# Designing an antibody Fv against an Amaricoccus RimI-like acetylase

The target is the ribosomal protein S18 acetylase RimI-like enzyme from Amaricoccus.

Target sequence: MQNGNSAVVRPARREEAADLARLGDMAGHGLPSYFWRHTAEPGQNPMEIGIARAIRDDADFSWRNAAVAEVDGRVAAAVVSYAIGDEPEPLDELGPIMRTLQSLENRALGSHYVNVLAVYPEFRRRGLGRALLEEAERRAGPRRLSLIVEDTNTAARRLYDAFGFRVAAEVPMVKEDWKSDANAWILMERPVSRDFQTAPGGTTL

Starting Fv, numbered sequentially along each chain: VH: EVQLVESGGGLVKPGGSLKLSCAASGFTENILHMSWVRQSPEKRLEWVAEVRLLLEKAYYPDTLTGRFTISRDNAKNTLYLEMTSLRSEDTAMYYCASEDDSGTYWGQGTLVTVSA VL: DIVMTQSPSSLAVSVGEKVTMSCRSSQSLRYVLSKKYYLAWFQQKPGQSPKMLIYWAKNRASGVPDRFTGSGSGTDFTLTISSVQAEDLAVYYCKQSLKFPTFGGGTKLEIK

Co-folded model of the target and the binder:
């Protein structure tokens, strides 16, 4: 009985950029689309901004850095993840919302950062979030994992706790006119397994 | 290697029309968008039309909307710019350009001269 | 539209000299979600089409010599040629692509 209900985790395709933009906006609880409206030209759908970013090979938020869970030929969920470098990004040019997020990212230098993890509502509660975190872990290699989550996103936080993430930092959320019920951004990190660090030819890289 | 070859330029009277072509070759499947950019005799560069290939949408500056139409023929891998109601200020070298993962590529241009 | 202003409009230098030219935008070119400045520099030699030198304000395109350096942030950007060569005779343009593209008016570099 796996026909029609089997999930396949695979690299994203460039043609799936629209799904990546939608799932990215979902993971960010509308913060991406809030900013897309600032960038869009008159008459341009803000979603086109997100798609144009996801199509590129040369960006962090990109189909190149994404994996999807496919169910019945449809994209059901996605993860976007990538390495954060060793130097903090400057904060002084950023608007208030992004300054707080960047301050947390700057505390996760050298990690493999999970930027997007989201599941379309009709595919939730099937373990797809965990399966995509396992893929992000595989891509991280020797790096610890990191992510930022809203304090009120209790379902995501339970998943992350179960996967071994621990709170590393938090900052009060700045919203301006973006609508959110959350009060804080929470940086969570998952340490590198000791098997990854200690066993030549072991079960890890 | 990406190669872009424009054609269809020439001398036309004000109010006239021209259709420019850009034959494209050497692309991988990574093309993000294709565009027309013109350069005036004063060497000012101006974007005049763009197709975003994955979105299958065309975009124009407000000042040119309604007079210029970009289109493509996927089977021939050819981009077109149809220009109508031409004015003397449309006199320019018209370049076809494309962007993919590795950069922006320009053709050699085709000259359009609008003169009585 | 994002207005791009380049200065100076022209300059003349000798081979081996350092050259700096400026590009300013009417608004920040940083895409808020990607940390990238969507600013590129192009070189147009006499009789040729433009060629990309720099993308994302600071990244050299493939095959571009090390003497070309892009810098800047926000609304203020600079192209530097550390030691000008005879073949660098060209007009240099900046272009933004945060929104629909617009170009600066160019800086003409002449070799004495």
């Amino acid at each position: 009985m796996q026909n029609g209900n089997s999930a396949v985790v695979r690299p994203a395709r460039r043609e799936e950029a629209a799904d990546l933009a939608r799932l990215g906006d979902m993971a960010g609880h509308g913060l991406p689309s809030y900013f897309w409206r600032h960038t869009a030209e008159p008459g341009q759908n803000p979603m086109e901004i997100g798609i144009a970013r996801a199509i590129r090979d040369d960006a962090d938020f990109s189909w190149r850095n994404a994996a999807v869970a496919e169910v019945d030929g449809r994209v059901a969920a996605a993860v976007v993840s990538y390495a954060i470098g060793d130097e903090p990004e400057p904060l002084d040019e950023l608007g208030p919302i992004m300054r707080t997020l960047q301050s947390l990212e700057n505390r996760a230098l050298g990690s493999h950062y999970v930027n997007v993890l989201a599941v379309y509502p009709e595919f939730r509660r099937r373990g797809l979030g965990r399966a995509l975190l396992e893929e992000a872990e595989r891509r991280a290699g020797p790096r610890r994992l990191s992510l930022i989550v809203e304090d009120t996103n209790t379902a995501a936080r339970r998943l992350y706790d179960a996967f071994g993430f621990r709170v590393a930092a938090e900052v009060p959320m700045v919203k301006e006119d973006w609508k959110s019920d959350a009060n804080a951004w929470i940086l969570m990190e998952r340490p590198v397994s000791r098997d990854f660090q200690t066993a030549p030819g072991g079960t890890t890289l | 290697e990406v190669q872009l070859v424009e054609s269809g330029g020439g001398l036309v009277k004000p109010g006239g029309s021209l259709k420019l072509s850009c034959a494209a070759s050497g692309f991988t499947e990574n093309i993000l968008h294709m565009s027309w950019v013109r350069q005036s005799p004063e060497k000012r560069l101006e974007w005049v039309a763009e197709v975003r290939l994955l979105l299958e949408k065309a975009y124009y500056p407000d000042t040119l909307t309604g007079r210029f139409t970009i289109s493509r023929d996927n089977a021939k891998n050819t981009l077109y710019l149809e220009m109508t109601s031409l004015r003397s200020e449309d006199t320019a070298m018209y370049y076809c350009a494309s962007e993919d993962d590795s950069g922006t590529y320009w053709g050699q241009g085709t000259l359009v001269t609008v003169s009585a | 539209d994002i207005v791009m202003t380049q200065s100076p409009s022209s300059l003349a230098v000798s081979v081996g000299e350092k050259v700096t030219m400026s590009c300013r935008s009417s608004q920040s070119l940083r895409y808020v979600l990607s940390k990238k400045y969507y600013l590129a520099w192009f070189q147009q030699k006499p009789g040729q089409s433009p060629k990309m030198l720099i993308y994302w304000a600071k990244n050299r395109a493939s095959g571009v010599p090390d003497r070309f350096t892009g810098s800047g942030s926000g609304t203020d950007f600079t192209l530097t040629i550390s030691s000008v060569q005879a073949e660098d005779l060209a007009v240099y343009y900046c272009k933004q692509s945060l929104k629909f593209p617009t170009f600066g008016g160019g800086t003409k570099l002449e070799i004495k």

All structures and binding outcomes here come from computational prediction, not from measurement.

## Trial 1: VH D101N/VL K99T

Replacing VH D101 in CDR-H3 and VL K99 in CDR-L3 together lowers computed binding. In the parent, the best design so far, VH D101 lies against target D57 despite their like charges, and VL K99 rests on target E41. Asparagine should ease the repulsion, while threonine gives up a long, positive side chain beside an acid. The variant cannot be placed reliably on the target, and neither replacement can be blamed alone. Both are dropped.

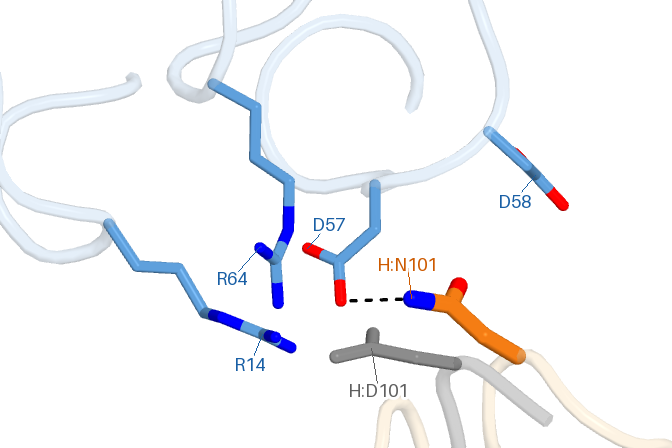
VH D101N with target R14, D57, D58 and R64, showing the old side chain in gray, the new one in orange and target residues in blue. Only one of the repeated predictions is pictured each time, with dashes for its possible hydrogen bonds; some don't hold up in repeat predictions, and the text doesn't count them.

## Trial 2: VL Y31F

With VL Y31F in CDR-L1, the modelled interface deteriorates. The tyrosine hydrogen-bonds to target W36 and nestles against W36, I49 and R53, all helical residues. Phenylalanine keeps the ring but lacks the hydroxyl, so the hydrogen bond probably matters, although the variant's pose is too uncertain to confirm this. Tyrosine stays.

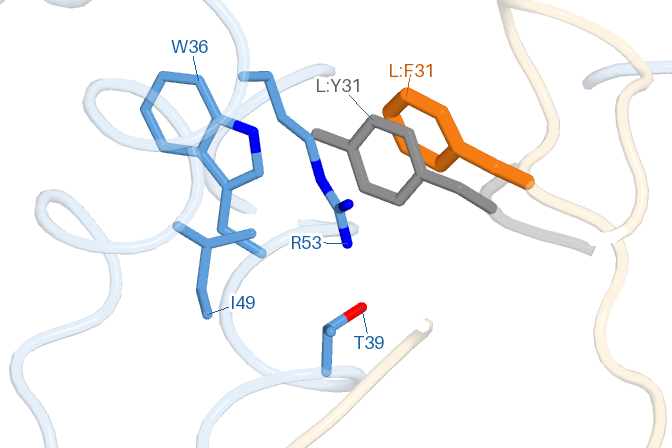
VL Y31F laid onto the parent's pose, with target W36, T39, I49 and R53.

## Trial 3: VH K57W

Computed binding goes down with VH K57W. This CDR-H2 lysine lies along target E48 and forms a salt bridge with it. Tryptophan is bulky and neutral, so it cannot pair charges with the glutamate. That is a plausible cost, but no dependable pose emerges, and the parent is kept.

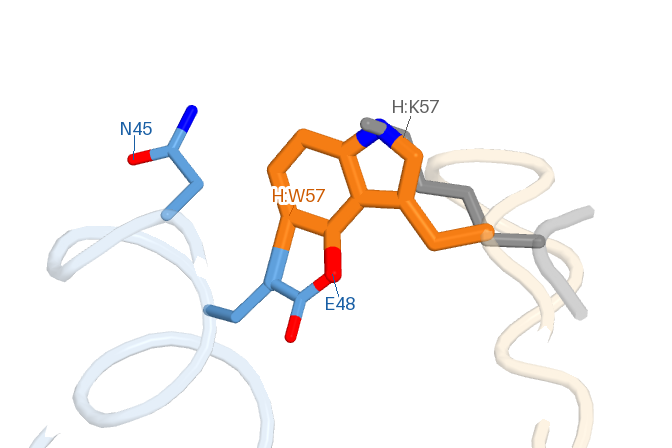
VH K57W with target N45 and E48.

## Trial 4: VL Y38N

The CDR-L1 replacement VL Y38N makes the modelled interface worse. The parent's tyrosine leans against target R53, and aromatic rings make good partners for arginine's flat, charged end. A short, neutral amide presumably surrenders that contact with little in return. The variant's position on the target is uncertain, and it is set aside.

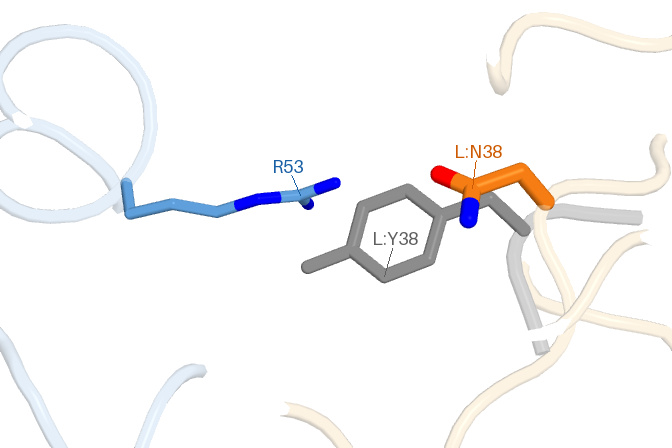
VL Y38N with target R53.

## Trial 5: VL F100S

VL F100S, in CDR-L3, reduces computed binding. The phenylalanine covers target E41, a loop residue to which it also makes a backbone hydrogen bond. Serine has the same backbone but far less surface, so the ring may help seat this loop. Without a trustworthy pose, that remains an inference. Phenylalanine is retained.

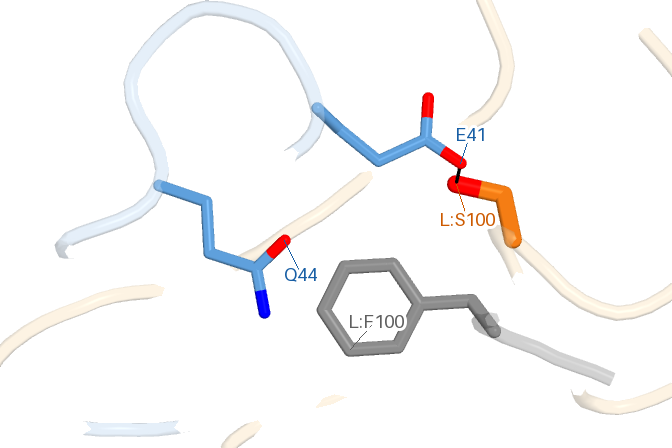
VL F100S with target E41 and Q44.

## Trial 6: VL V32P/K36R

The modelled interface improves with the CDR-L1 pair VL V32P/K36R. Valine touches target F35 and M98, whereas proline keeps only F35. The lysine has no consistent partner, and arginine just grazes target D58. Elsewhere, VH L54 loses contact with target E15, and VL K35 no longer rests against target Q102.

These contacts do not explain the gain. Proline may stiffen the loop in a useful shape, but the trial cannot separate the replacements. Both pass into the new parent.

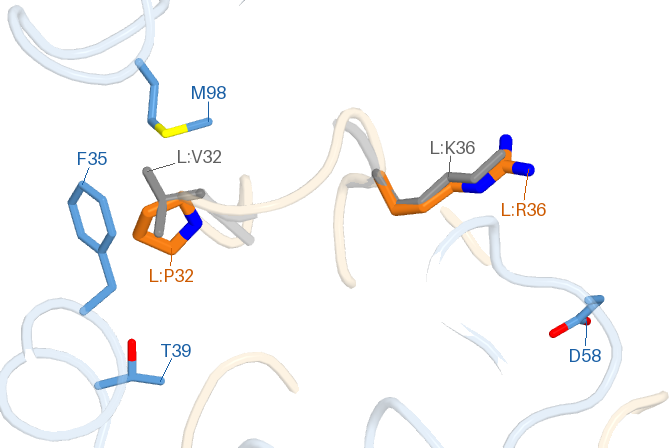
VL V32P/K36R with target F35, T39, D58 and M98.

## Trial 7: VL S34D

Computed binding goes up sharply with VL S34D. Serine at this CDR-L1 position has no steady contact with the target, but aspartate forms a salt bridge with target R56. The backbones of VH E29 and N30 also gain hydrogen bonds to target R14, while VL K35 parts from target E89. Giving an idle position a charge opposite to its neighbor's is the likely source of the gain. The variant becomes the parent.

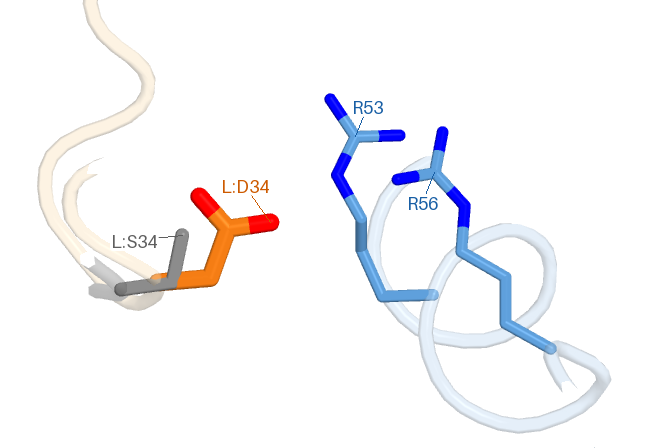
VL S34D with target R53 and R56.

## Trial 8: VL Y37R

VL Y37R, also in CDR-L1, weakens computed binding. The tyrosine's hydrogen bond to target E93 becomes a salt bridge, but VL framework residue S73 loses its own hydrogen bond to E93, and VH D101 no longer lies against target D57. The new charge pair apparently fails to repay the disturbance around it, so tyrosine stays.

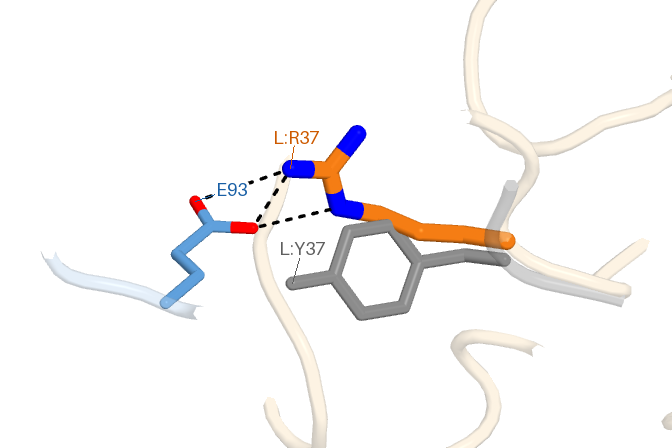
VL Y37R with target E93.

## Trial 9: VL L33F

On introducing VL L33F in CDR-L1, the modelled interface deteriorates. Leucine sits in a hydrophobic patch formed by target P32, F35 and M98. Phenylalanine keeps those contacts and reaches target L31 too. VL K35 regains target E89, while VL Y31 loses touch with target T39. The larger ring may shift the loop unfavorably in this parent, but the contacts give no clear explanation. The replacement is not adopted.

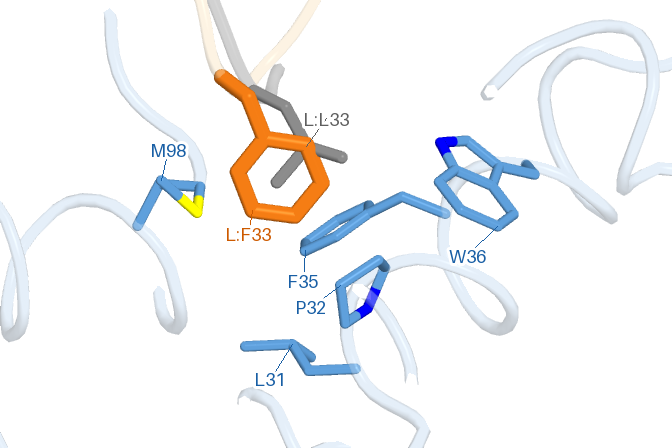
VL L33F with target L31, P32, F35, W36 and M98.

## Trial 10: VH R52H

VH R52H leaves computed binding about level. In CDR-H2, arginine only brushes target A52, and histidine brushes A52 and I55. Salt bridges appear between VL D34 and target R53 and between VL R36 and target D58, while VH Y59 and VL L98 lose packing against target E48 and T39, respectively. These shifts may offset one another, and the position itself seems peripheral. The parent stands.

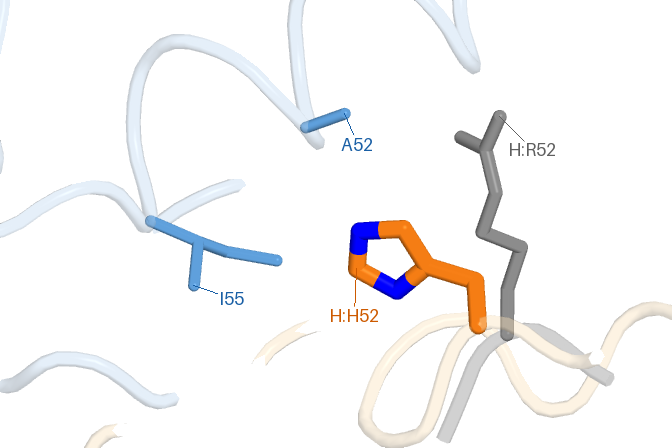
VH R52H with target A52 and I55.

## Trial 11: VL K99E

Computed binding falls steeply with VL K99E. The CDR-L3 lysine lies against target T39 and E41, and the replacement reverses its charge next to that glutamate. Repulsion is a likely cause, though the variant yields no reliable pose to inspect. The result also suggests, without proving it, that losing this lysine contributed to the decline in trial 1. Lysine is kept.

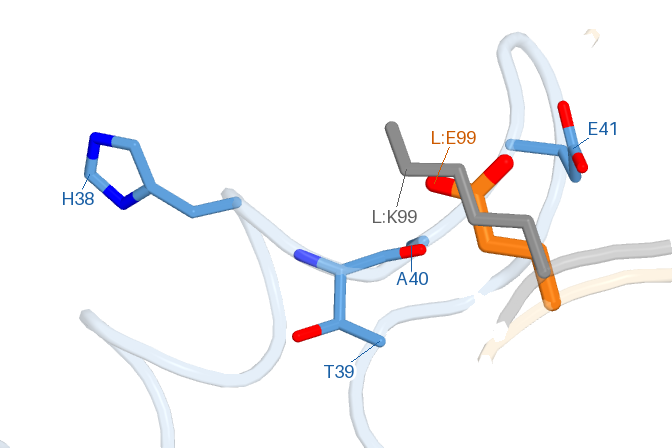
VL K99E laid onto the parent's pose, with target H38, T39, A40 and E41.

## Trial 12: VL Y31V

The modelled interface deteriorates greatly with VL Y31V. In this parent, the tyrosine hydrogen-bonds to target W36 and fits among W36, T39, I49 and R53. Valine only skims T39 and R53. Among other shifts, VL K35 loses a hydrogen bond to target Q102 and VH Y59 loses packing against target E48. Together with trial 2, this suggests that the site needs both the ring and its hydroxyl. Valine is rejected.

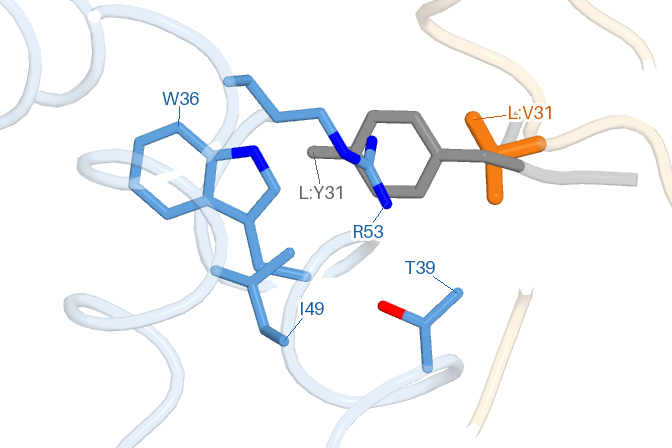
VL Y31V with target W36, T39, I49 and R53.

## Trial 13: VH K57R/VL F100H

Combining VH K57R in CDR-H2 with VL F100H in CDR-L3 brings a large drop in computed binding. Arginine preserves the salt bridge to target E48 but not the lysine's close packing. Histidine keeps the phenylalanine's contacts with target E41 and adds a hydrogen bond to it, but loses target Q44. Snug packing may count for more here than an added polar contact, although either replacement could be responsible. Neither is carried forward.

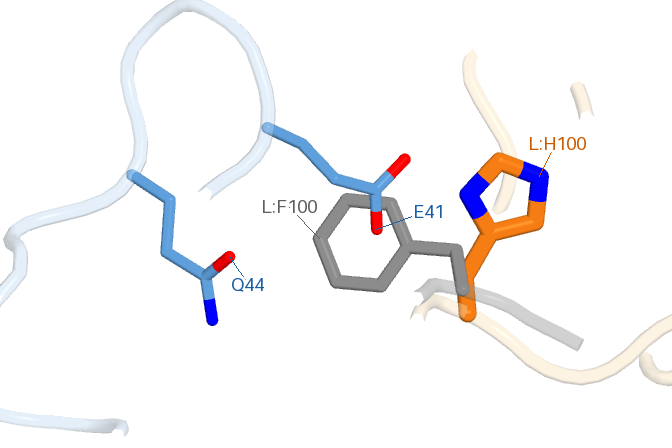
VL F100H with target E41 and Q44.

## Trial 14: VL R36K

Reverting with VL R36K leaves the modelled interface essentially as good as before. Arginine hydrogen-bonds to the backbone of target D58 but also sits near the like-charged target R56, so its benefit and cost may cancel. Lysine has no steady partner. Meanwhile, VL K35 settles against target Q102, and VL K99 hydrogen-bonds to the backbone of target H38. The result hints that proline mattered more in trial 6, though the background has since changed. Arginine stays.

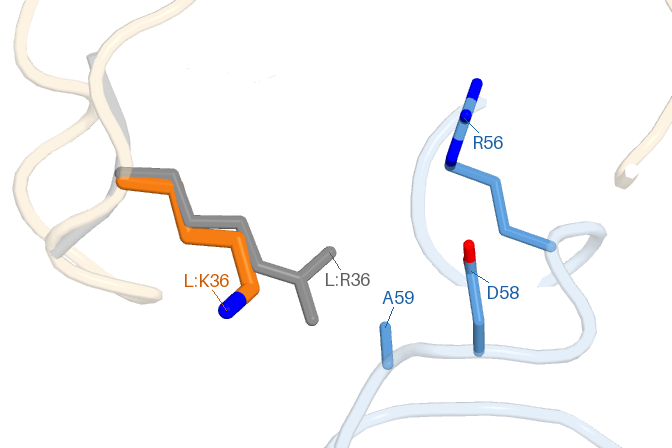
VL R36K with target R56, D58 and A59.

## Trial 15: VL Y38D

VL Y38D raises computed binding. By now the tyrosine lies against target R53 and hydrogen-bonds to R53 and R56, and aspartate exchanges these contacts for a salt bridge to R53. VL K35 gains a salt bridge to target D60 and contact with E89, and VL W56 meets target R56. The backbone bonds from VH E29 and N30 to target R14 are lost, as is VH Y59's packing against target E48.

The similarly sized asparagine fared poorly in trial 4, so negative charge probably makes the difference, although the parents differ. Aspartate is carried forward.

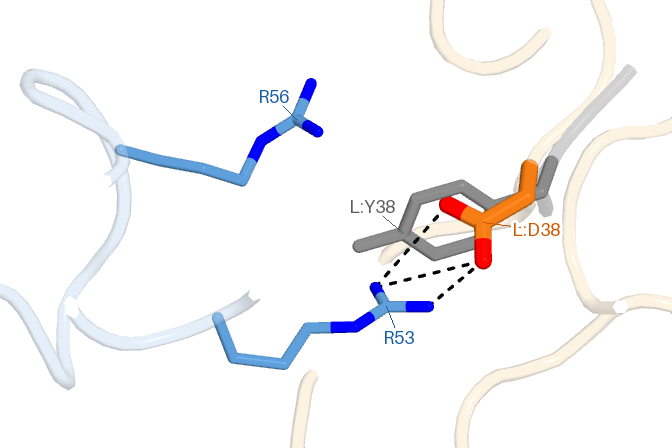
VL Y38D with target R53 and R56.

## Trial 16: VL P32R

With VL P32R, computed binding goes down. Proline touches target F35, and arginine touches both F35 and H38. Next door, VL L33 gains target W36 but loses M98. That shift fits the idea that proline holds CDR-L1 in a shape which a long, flexible side chain cannot maintain. Proline remains in the parent.

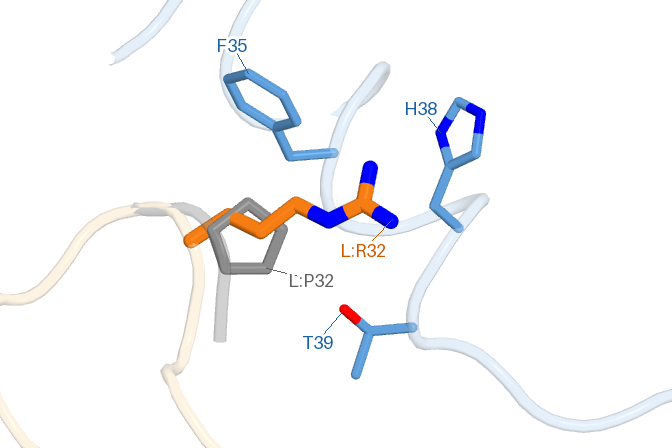
VL P32R with target F35, H38 and T39.

## Trial 17: VL L33F

Made in the parent carrying VL D38, VL L33F improves the modelled interface. As in trial 9, phenylalanine adds target L31 to leucine's contacts with P32, F35 and M98. This time, VH E29 and N30 recover their backbone bonds to target R14. VH D101 also hydrogen-bonds to the backbone of target D58 and escapes its close charge repulsion with D57, while VL W56 leaves target R56.

The parents in the two trials differ only by VL Y38D, which may let the loop accommodate the larger ring. A replacement's value can thus depend on its neighbors. Phenylalanine is kept.

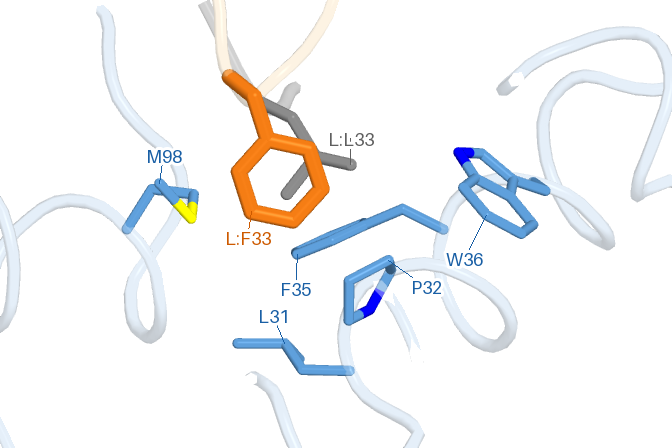
VL L33F with target L31, P32, F35, W36 and M98.

## What the target asks of a binder

The best design overall carries VL V32P/L33F/S34D/K36R/Y38D, all in CDR-L1, with VH unchanged. Its computed binding is far above that of the starting Fv, and its interface is predicted with confidence.

Final Fv: VH: EVQLVESGGGLVKPGGSLKLSCAASGFTENILHMSWVRQSPEKRLEWVAEVRLLLEKAYYPDTLTGRFTISRDNAKNTLYLEMTSLRSEDTAMYYCASEDDSGTYWGQGTLVTVSA VL: DIVMTQSPSSLAVSVGEKVTMSCRSSQSLRYPFDKRYDLAWFQQKPGQSPKMLIYWAKNRASGVPDRFTGSGSGTDFTLTISSVQAEDLAVYYCKQSLKFPTFGGGTKLEIK

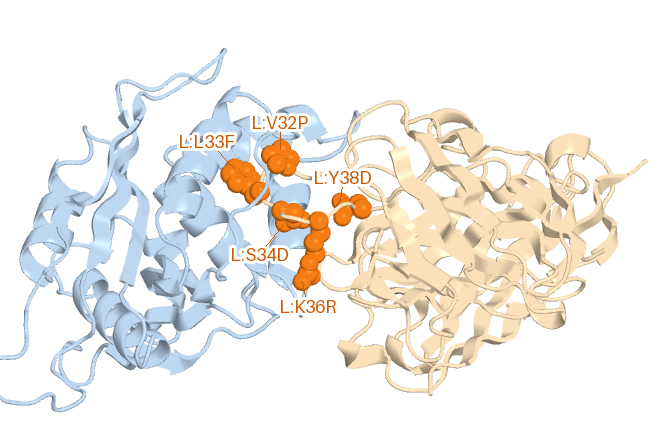
The whole final complex, with the target in pale blue, the binder in pale orange and side chains that differ from the start as orange spheres.

The predictions favor a CDR-L1 that matches both a basic and a hydrophobic patch. Aspartates at VL 34 and 38 pair with target R53, and the first also with R56. Tyrosine at VL 31 supplies a ring and a hydroxyl for target W36. Proline at VL 32 rests against target F35, and phenylalanine at VL 33 covers target L31, P32, F35 and M98, though it is preferred to leucine only with VL D38 present.

Around this core, the models favor keeping VH K57 at target E48, VL K99 and F100 at target E41, and VL Y37 at target E93. VH 52 and VL 36 tolerate the substitutions tried. The predictions argue against shrinking VL Y31 or removing its hydroxyl, placing an acid at VL 99, losing the ring at VL 100, or putting arginine at VL 32 or 37. They reward an added contact only when the surrounding interface can accommodate it.